# An antibody Fv against an ArsR family regulator

The starting design is an antibody Fv set against the helices and adjoining loops of an ArsR family transcriptional regulator from Euryarchaeota. Every structure and outcome described here is a computed view of the interface, and none comes from an experiment.

Target: MYQRILKLLENEESPLSAETISEKTKESLMKTKSLLLRLQEEGKVESTKKDDIIVWQIKKKDDVEKKFEKMGR

Starting design: VH: EVQLVESGGGLVQPGRSLRLSCTASGFTFSDSFMSWVRQAPGKGLEWVAEIEYDPDIIHTEYAESVKGRFTISRDDSKSIVYLQMNSLRTEDTALYYCTRTTDVYDPELFTFSFYMDVWGKGTTVTVSS VL: DIQMTQSPSSVSASVGDRVTITCRASQSILSLVNWYQQKPGKAPKLLIYAASSLQSGVPSRFSGSGSGTDFTLTISSLQPEDFASYFCQQTYSRPLTFGGGTKVEME

The two are predicted to dock like this:
């Protein structure tokens, strides 16, 4: 089940709502939200707010590394 | 070799209970997607129940006709899927198949395909007065 | 629930005939249809998944097509071992419903 969420998000360039993820992975919305929270705790996904809805995407190591290097902090 | 072997079928009176077992071999059972499908005599196939396992989360779903009466479960240490059937009715009379369901991502459809790629020989349940 | 209406319910055919079986879904289901073969006294066997993908070990005379609501299984040249019942199944949403079946019989 949560491997299907990761596979979906890995193949999608745009962040997705929990409702879209639920529909595409064929899983209940309640269980989908629980899995997303677990994946976020594990550092595998991240959420942001877009137009008053929460959207989810894969947490990208390369983006964090690039930002850190360019800032010189 | 991949195999599914069902057992526990029999003749029972309406209102009684039975437990079916499905023993799996030849594949990694602990992350498998398993289902029960039944076929009444001379009739078509009916999806009954499914069980999928993730760490800490067990997914089950049921056909409306059996919801509340049937419970699917699994014992990963023994590689067995169970179907507990309570409050049996004459319309539950069927050959019960255990199946393995495979899922695959289709990037063109932007979704998953599911298909039952392994079937057991089935076990017969007869509910009759 | 998504209903799968399968037709015909039976067909009489001879070896060498082209046989076409159809399923219609009560709503659009993309290409999320499987086809199974069931010989008398045997368990079903997967032939085709995702409308047109041929399962490993299935003869190439079997083919599937369709998307949306209308789906077809075709046997290009019927063989003696193809006399059986055939079932479609949708996997778009639960419950994962089957068509009513088509019995292919010797004429």

Numbering runs sequentially along each chain. Heavy CDR-H2 meets the target's N-terminus and reaches its Arg38, while heavy CDR-H3 lays aromatic side chains along target residues 4 to 16 and 24 to 26. Target Arg4 forms salt bridges with heavy Glu52 and Asp103 and lies against heavy Phe112 and Phe114. Light Tyr92 and Arg94 hydrogen-bond to target Lys26.

Each variant is compared with the template, the best design up to that point.

## Heavy CDR-H2 and the tip of CDR-H3

Heavy I57L leaves predicted affinity about the same and is not kept. Isoleucine only grazes target Leu35 and Arg38, whereas leucine rests on Lys31. Heavy Pro55 and Asp56 gain packing, but heavy Asp54 loses its hydrogen bond to the target Tyr2 backbone, so gains and losses may cancel.

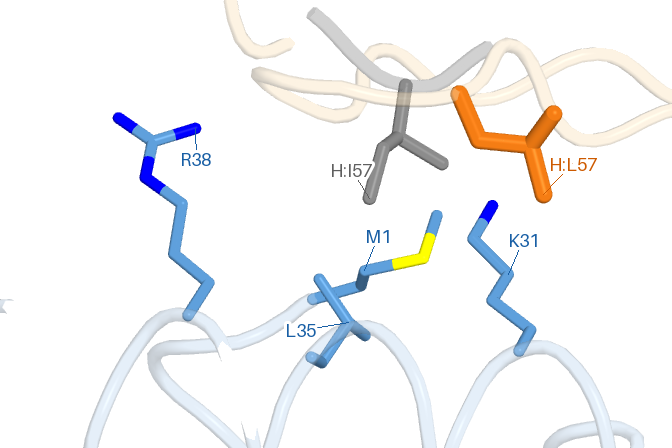
Heavy I57L, with the old side chain gray, the new one orange, and target Met1, Lys31, Leu35 and Arg38 blue. Dashes in these pictures mark polar contacts in a single prediction; a bond that most other predictions lack is treated as absent in the text.

Heavy P55F and F110K with light T91S increase predicted affinity, giving a new template. Pro55 offers a backbone hydrogen bond to target Arg38; phenylalanine instead spreads across Tyr2, Leu35, Arg38 and Glu42. Heavy position 110 trades packing against target Leu8, Glu12, Leu16 and Lys24 for a salt bridge to Glu12 and a backbone hydrogen bond to Lys24. Light position 91 makes no lasting contact in either form. Either heavy edit could account for the gain.

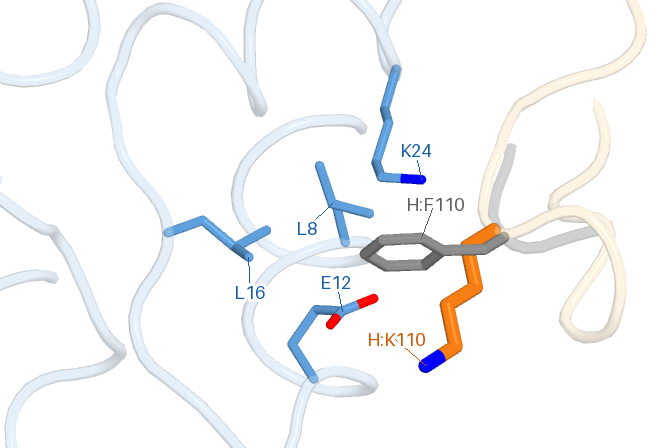
Heavy F110K with target Leu8, Glu12, Leu16 and Lys24.

Heavy F55P with T111I is computed to be unfavorable, and the template stands. The restored proline leaves the target patch around Leu35. Ile111 replaces a hydrogen bond to the target Lys24 backbone with packing against Lys24 and Lys26, while the heavy Phe112 backbone picks up a bond to Lys24. The result fits a useful ring at position 55, though it does not isolate that effect.

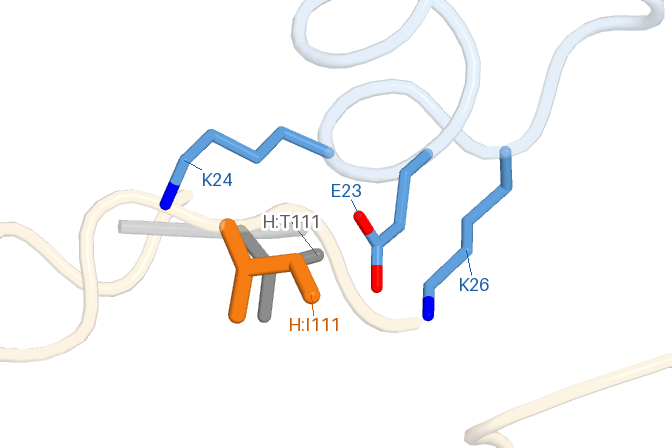
Heavy T111I with target Glu23, Lys24 and Lys26.

## Heavy CDR-H3 around target Arg4

Predicted affinity decreases with heavy D103T, which is dropped. Aspartate lies against target Arg4 and pairs with its charge, whereas neutral threonine hardly reaches it. Because this edit comes alone, the lost salt bridge and packing are the likely cause.

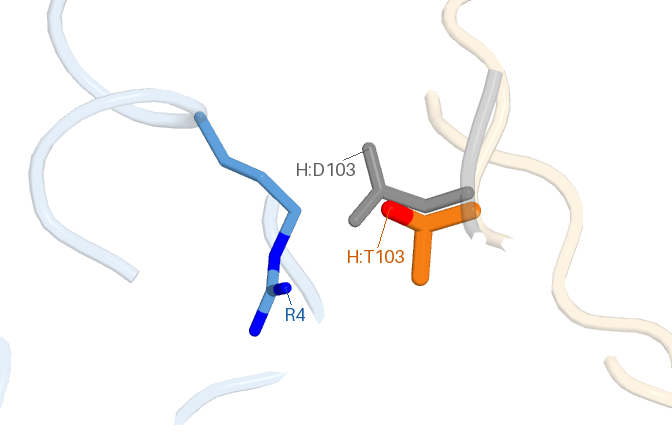
Heavy D103T with target Arg4.

Heavy F112E is computed to be strongly unfavorable and is also dropped. The phenyl ring sits among target Arg4, Lys7 and Thr25; with glutamate, the complex cannot be placed reliably. An acid might seem suited to basic neighbors, but arginine and lysine also have long hydrocarbon stems, and this site probably needs a ring's nonpolar surface against them.

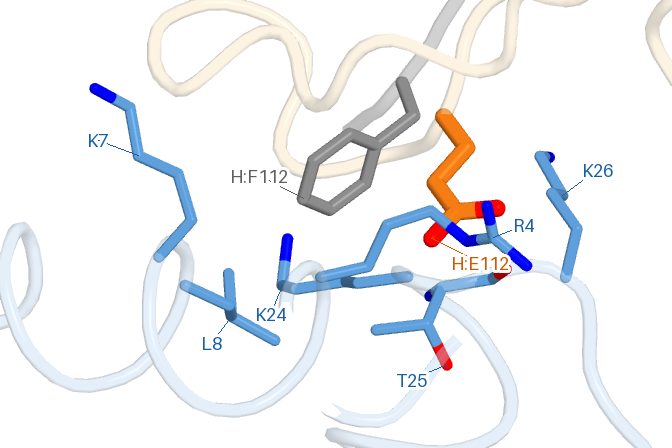
Heavy F112E laid onto the template's pose, with target Arg4, Lys7, Leu8, Lys24, Thr25 and Lys26.

## The contact loops and their neighbors

Heavy Y53Q increases predicted affinity and enters the template. Neither residue holds a contact with the target, so direct interactions do not explain the gain. Nearby, heavy Ile57 now meets target Ser34 and heavy His59 meets target Glu27, suggesting that the loop settles differently.

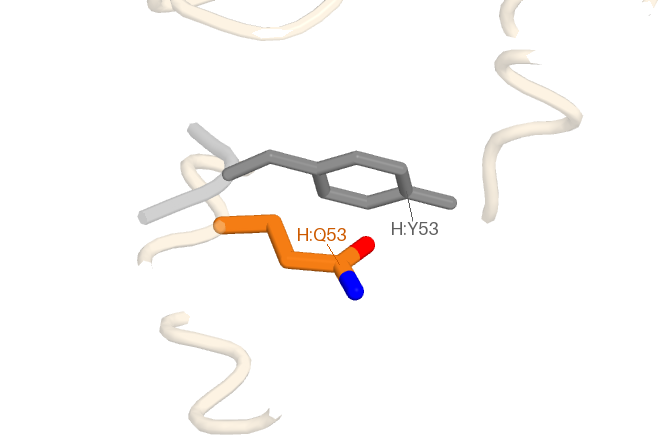
Heavy Y53Q, with no target residue close enough to be drawn.

Heavy D54S with Y105L is computed to be roughly neutral, so the template is unchanged. Serine keeps the hydrogen bonds to the backbone of target Met1 and Tyr2 but no longer reaches Leu35. Leucine covers target Leu8 and Asn11 but gives up Lys7, which pairs with heavy Asp103. That bridge and new packing by heavy Ile57 and Lys110 may offset the losses, which include the hold of heavy His59 on target Glu27.

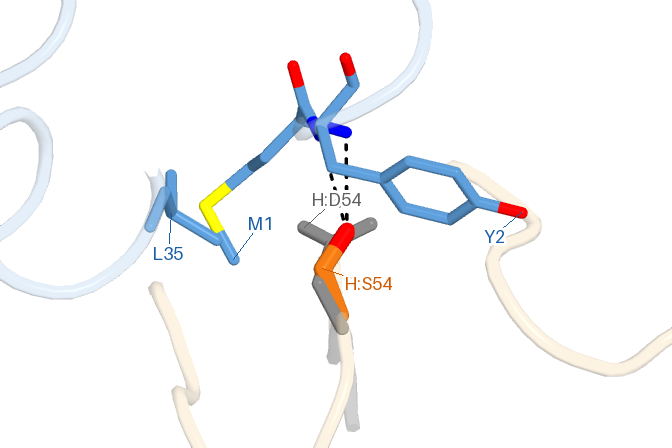
Heavy D54S with target Met1, Tyr2 and Leu35.

With heavy F33L and light S53N, predicted affinity increases, and both edits are carried forward. Heavy position 33 only brushes target Arg4 before and after, and light position 53 has no stable contact. Elsewhere, salt bridges appear from heavy Glu61 to target Lys31 and from light Arg94 to target Glu27, while heavy Ile57 loses packing and heavy His59 loses a hydrogen bond. The benefit seems indirect and cannot be assigned to either edit.

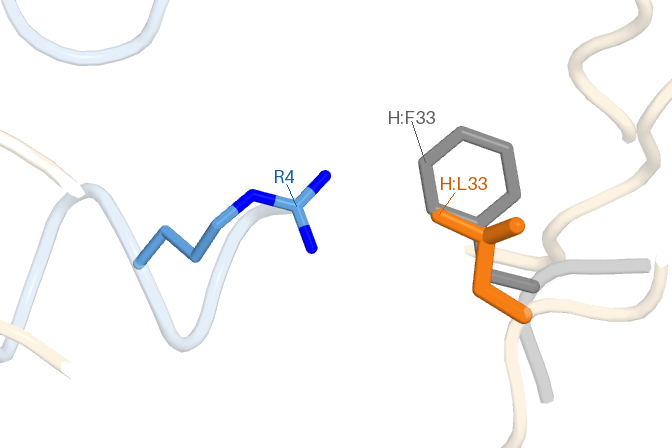
Heavy F33L with target Arg4.

The variant with heavy F55Y, K110Q and Y115F is computed to be favorable and becomes the template. Tyr55 keeps the ring's packing, apart from target Leu39, and adds a hydrogen bond to Glu42. Lys110 is only loosely engaged in the outgoing template, whereas glutamine hydrogen-bonds to target Glu12 and, through its backbone, to Lys24. Position 115 stays out of steady contact. Heavy Ile57 settles onto target Lys31, Ser34 and Leu35 as the heavy Glu61 salt bridge disappears. The new hydrogen bonds plausibly help, but the edits share the credit.

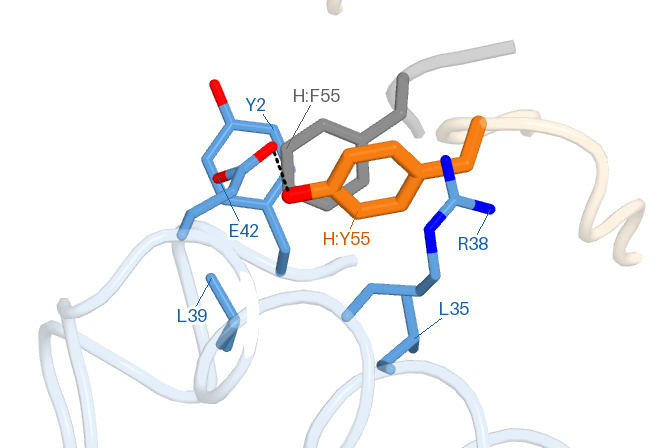
Heavy F55Y with target Tyr2, Leu35, Arg38, Leu39 and Glu42.

## The heavy-chain aromatics and light CDR-L3

Heavy Y55F with F112D sharply decreases predicted affinity and is discarded. No dependable pose emerges. Phe55 lacks the hydroxyl for target Glu42, but earlier templates accommodate it. Suspicion therefore falls on Asp112, which removes the ring from target Arg4, Lys7, Leu8 and Thr25 and echoes the result with glutamate.

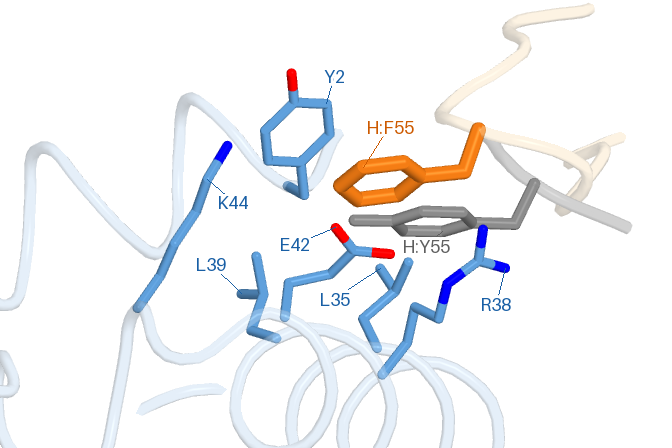
Heavy Y55F with target Tyr2, Leu35, Arg38, Leu39, Glu42 and Lys44.

Heavy F114Y with light R94T is computed to be very unfavorable, leaving the template in place. Tyr114 adds hydrogen bonds to target Arg4 and the Thr25 backbone but loses phenylalanine's packing against Lys26. Light Thr94 lacks arginine's bond to the Lys26 backbone, and heavy Tyr55 and His59 also shed packing. Both edits loosen the hold on target Lys26, which the added bonds apparently cannot make up for.

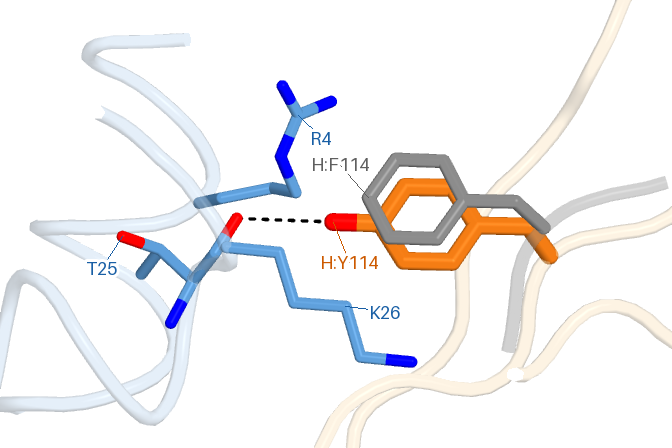
Heavy F114Y with target Arg4, Thr25 and Lys26.

A large decrease in predicted affinity follows heavy Y55N, T111D and F114L, and none is kept. The pose is too uncertain for new contacts to be read. The edits remove the rings that cover the target's Leu35 patch and its Arg4 and Lys26, along with the threonine hydroxyl that bonds to the Lys24 backbone. Any of these losses could matter.

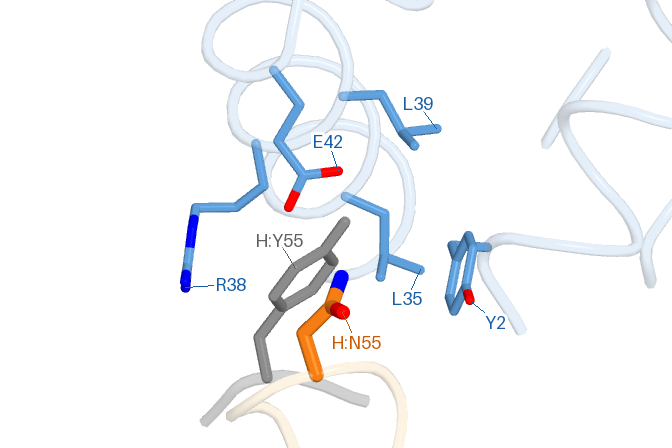
Heavy Y55N laid onto the template's pose, with target Tyr2, Leu35, Arg38, Leu39 and Glu42.

Heavy Q110L with light R94D is computed to be strongly unfavorable and is set aside. Leucine retains the backbone bond to target Lys24, but its side chain cannot hydrogen-bond to Glu12. Light Asp94 loses the bond to the target Lys26 backbone and may be repelled by neighboring Glu27. Both variants that replace light Arg94 fare badly, which suggests that its reach or charge matters, although each carries another edit.

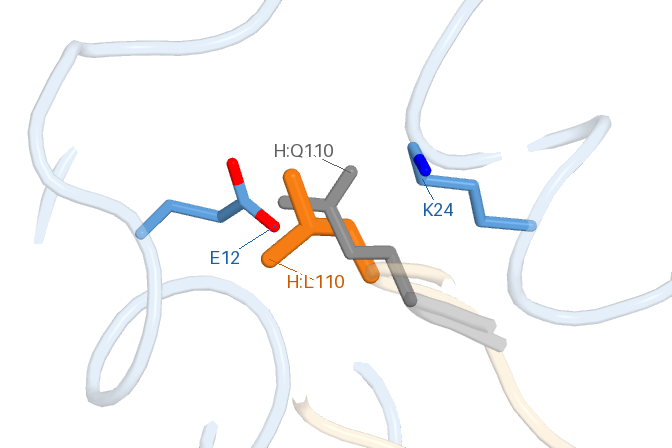
Heavy Q110L with target Glu12 and Lys24.

## The flanks near target Glu12 and Lys31

Heavy I57L, Y105F and Q110K together decrease predicted affinity, so the template holds. Leu57 keeps target Ser34 and Leu35 but lets go of Lys31. Phe105 preserves tyrosine's packing without its hydrogen bond to target Glu12, and heavy His59 parts from target Glu27. Lys110 forms a salt bridge with Glu12 in place of glutamine's hydrogen bond, seemingly too little to compensate.

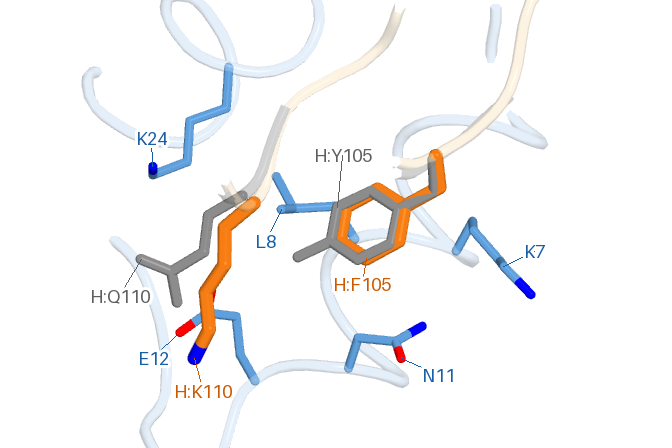
Heavy Y105F and Q110K with target Lys7, Leu8, Asn11, Glu12 and Lys24.

The combination of heavy D56Q and I58L with light S91D is computed to be unfavorable and is not adopted. Gln56 forfeits aspartate's salt bridge to target Arg38. Heavy position 58 and light position 91 keep their backbone bonds to target Lys31 and Lys26, respectively, but light Tyr92 loses its own to Lys26. These losses may outweigh the contacts that heavy Tyr55 gains with target Arg38 and Leu39.

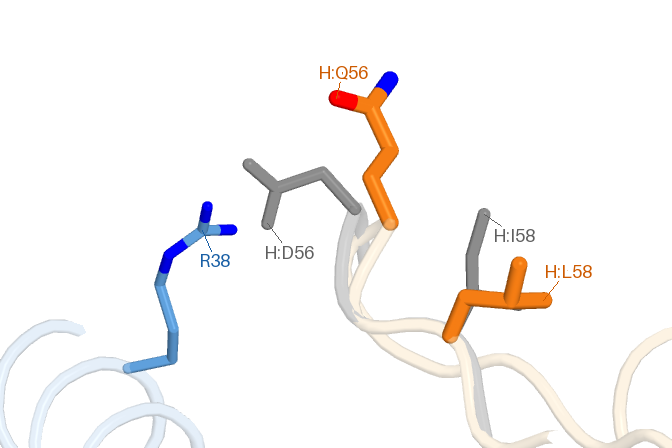
Heavy I58L and D56Q with target Arg38.

With heavy I57D and Y105L and light Y92Q, predicted affinity decreases, and the template is retained. Asp57 abandons isoleucine's packing against target Lys31, Ser34 and Leu35. Leu105 loses target Lys7 and the bond to Glu12, and heavy Asp54 loses its hydrogen bonds to the target's N-terminal backbone. Light Gln92 adds a side-chain bond to target Lys26. Since Y105L also appears in a neutral variant, Asp57 is a plausible cause, though the templates differ.

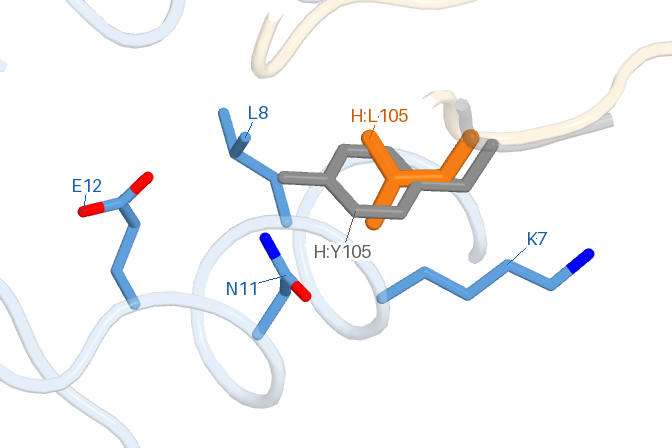
Heavy Y105L with target Lys7, Leu8, Asn11 and Glu12.

## The interface as a whole

The best design carries heavy F33L, Y53Q, P55Y, F110Q and Y115F, with light S53N and T91S. Its predicted affinity is far above that of the start, and its interface is modelled with moderate confidence.

Final design: VH: EVQLVESGGGLVQPGRSLRLSCTASGFTFSDSLMSWVRQAPGKGLEWVAEIEQDYDIIHTEYAESVKGRFTISRDDSKSIVYLQMNSLRTEDTALYYCTRTTDVYDPELQTFSFFMDVWGKGTTVTVSS VL: DIQMTQSPSSVSASVGDRVTITCRASQSILSLVNWYQQKPGKAPKLLIYAASNLQSGVPSRFSGSGSGTDFTLTISSLQPEDFASYFCQQSYSRPLTFGGGTKVEME

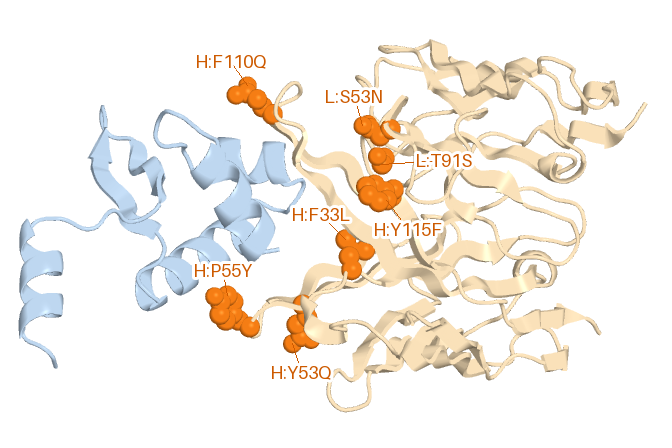
The whole final complex, with the target pale blue, the binder pale orange, and side chains that differ from the start as orange spheres.

The predictions favor a binder that surrounds target Arg4 with both charge and nonpolar surface: acids at heavy 52 and 103, and phenyl rings at heavy 112 and 114. Single edits support this most directly at 103 and 112. On the target helix spanning Lys31 to Glu42, they favor an aromatic ring at heavy 55, an acid at 56 and a branched hydrophobic residue at 57. Hydrogen-bond donors at heavy 105 and 110 suit target Glu12, while heavy Thr111 and light Arg94 hold the target backbone at Lys24 and Lys26. These preferences rest mostly on combined edits, and positions without direct contact, such as heavy 53, can also matter.

The predictions disfavor an acid at heavy 112, loss of the acid at heavy 103, and combinations that remove the ring at heavy 55 or replace heavy Phe114 or light Arg94. On this largely basic surface, an added negative charge or hydrogen bond is not expected to help reliably when it costs existing packing.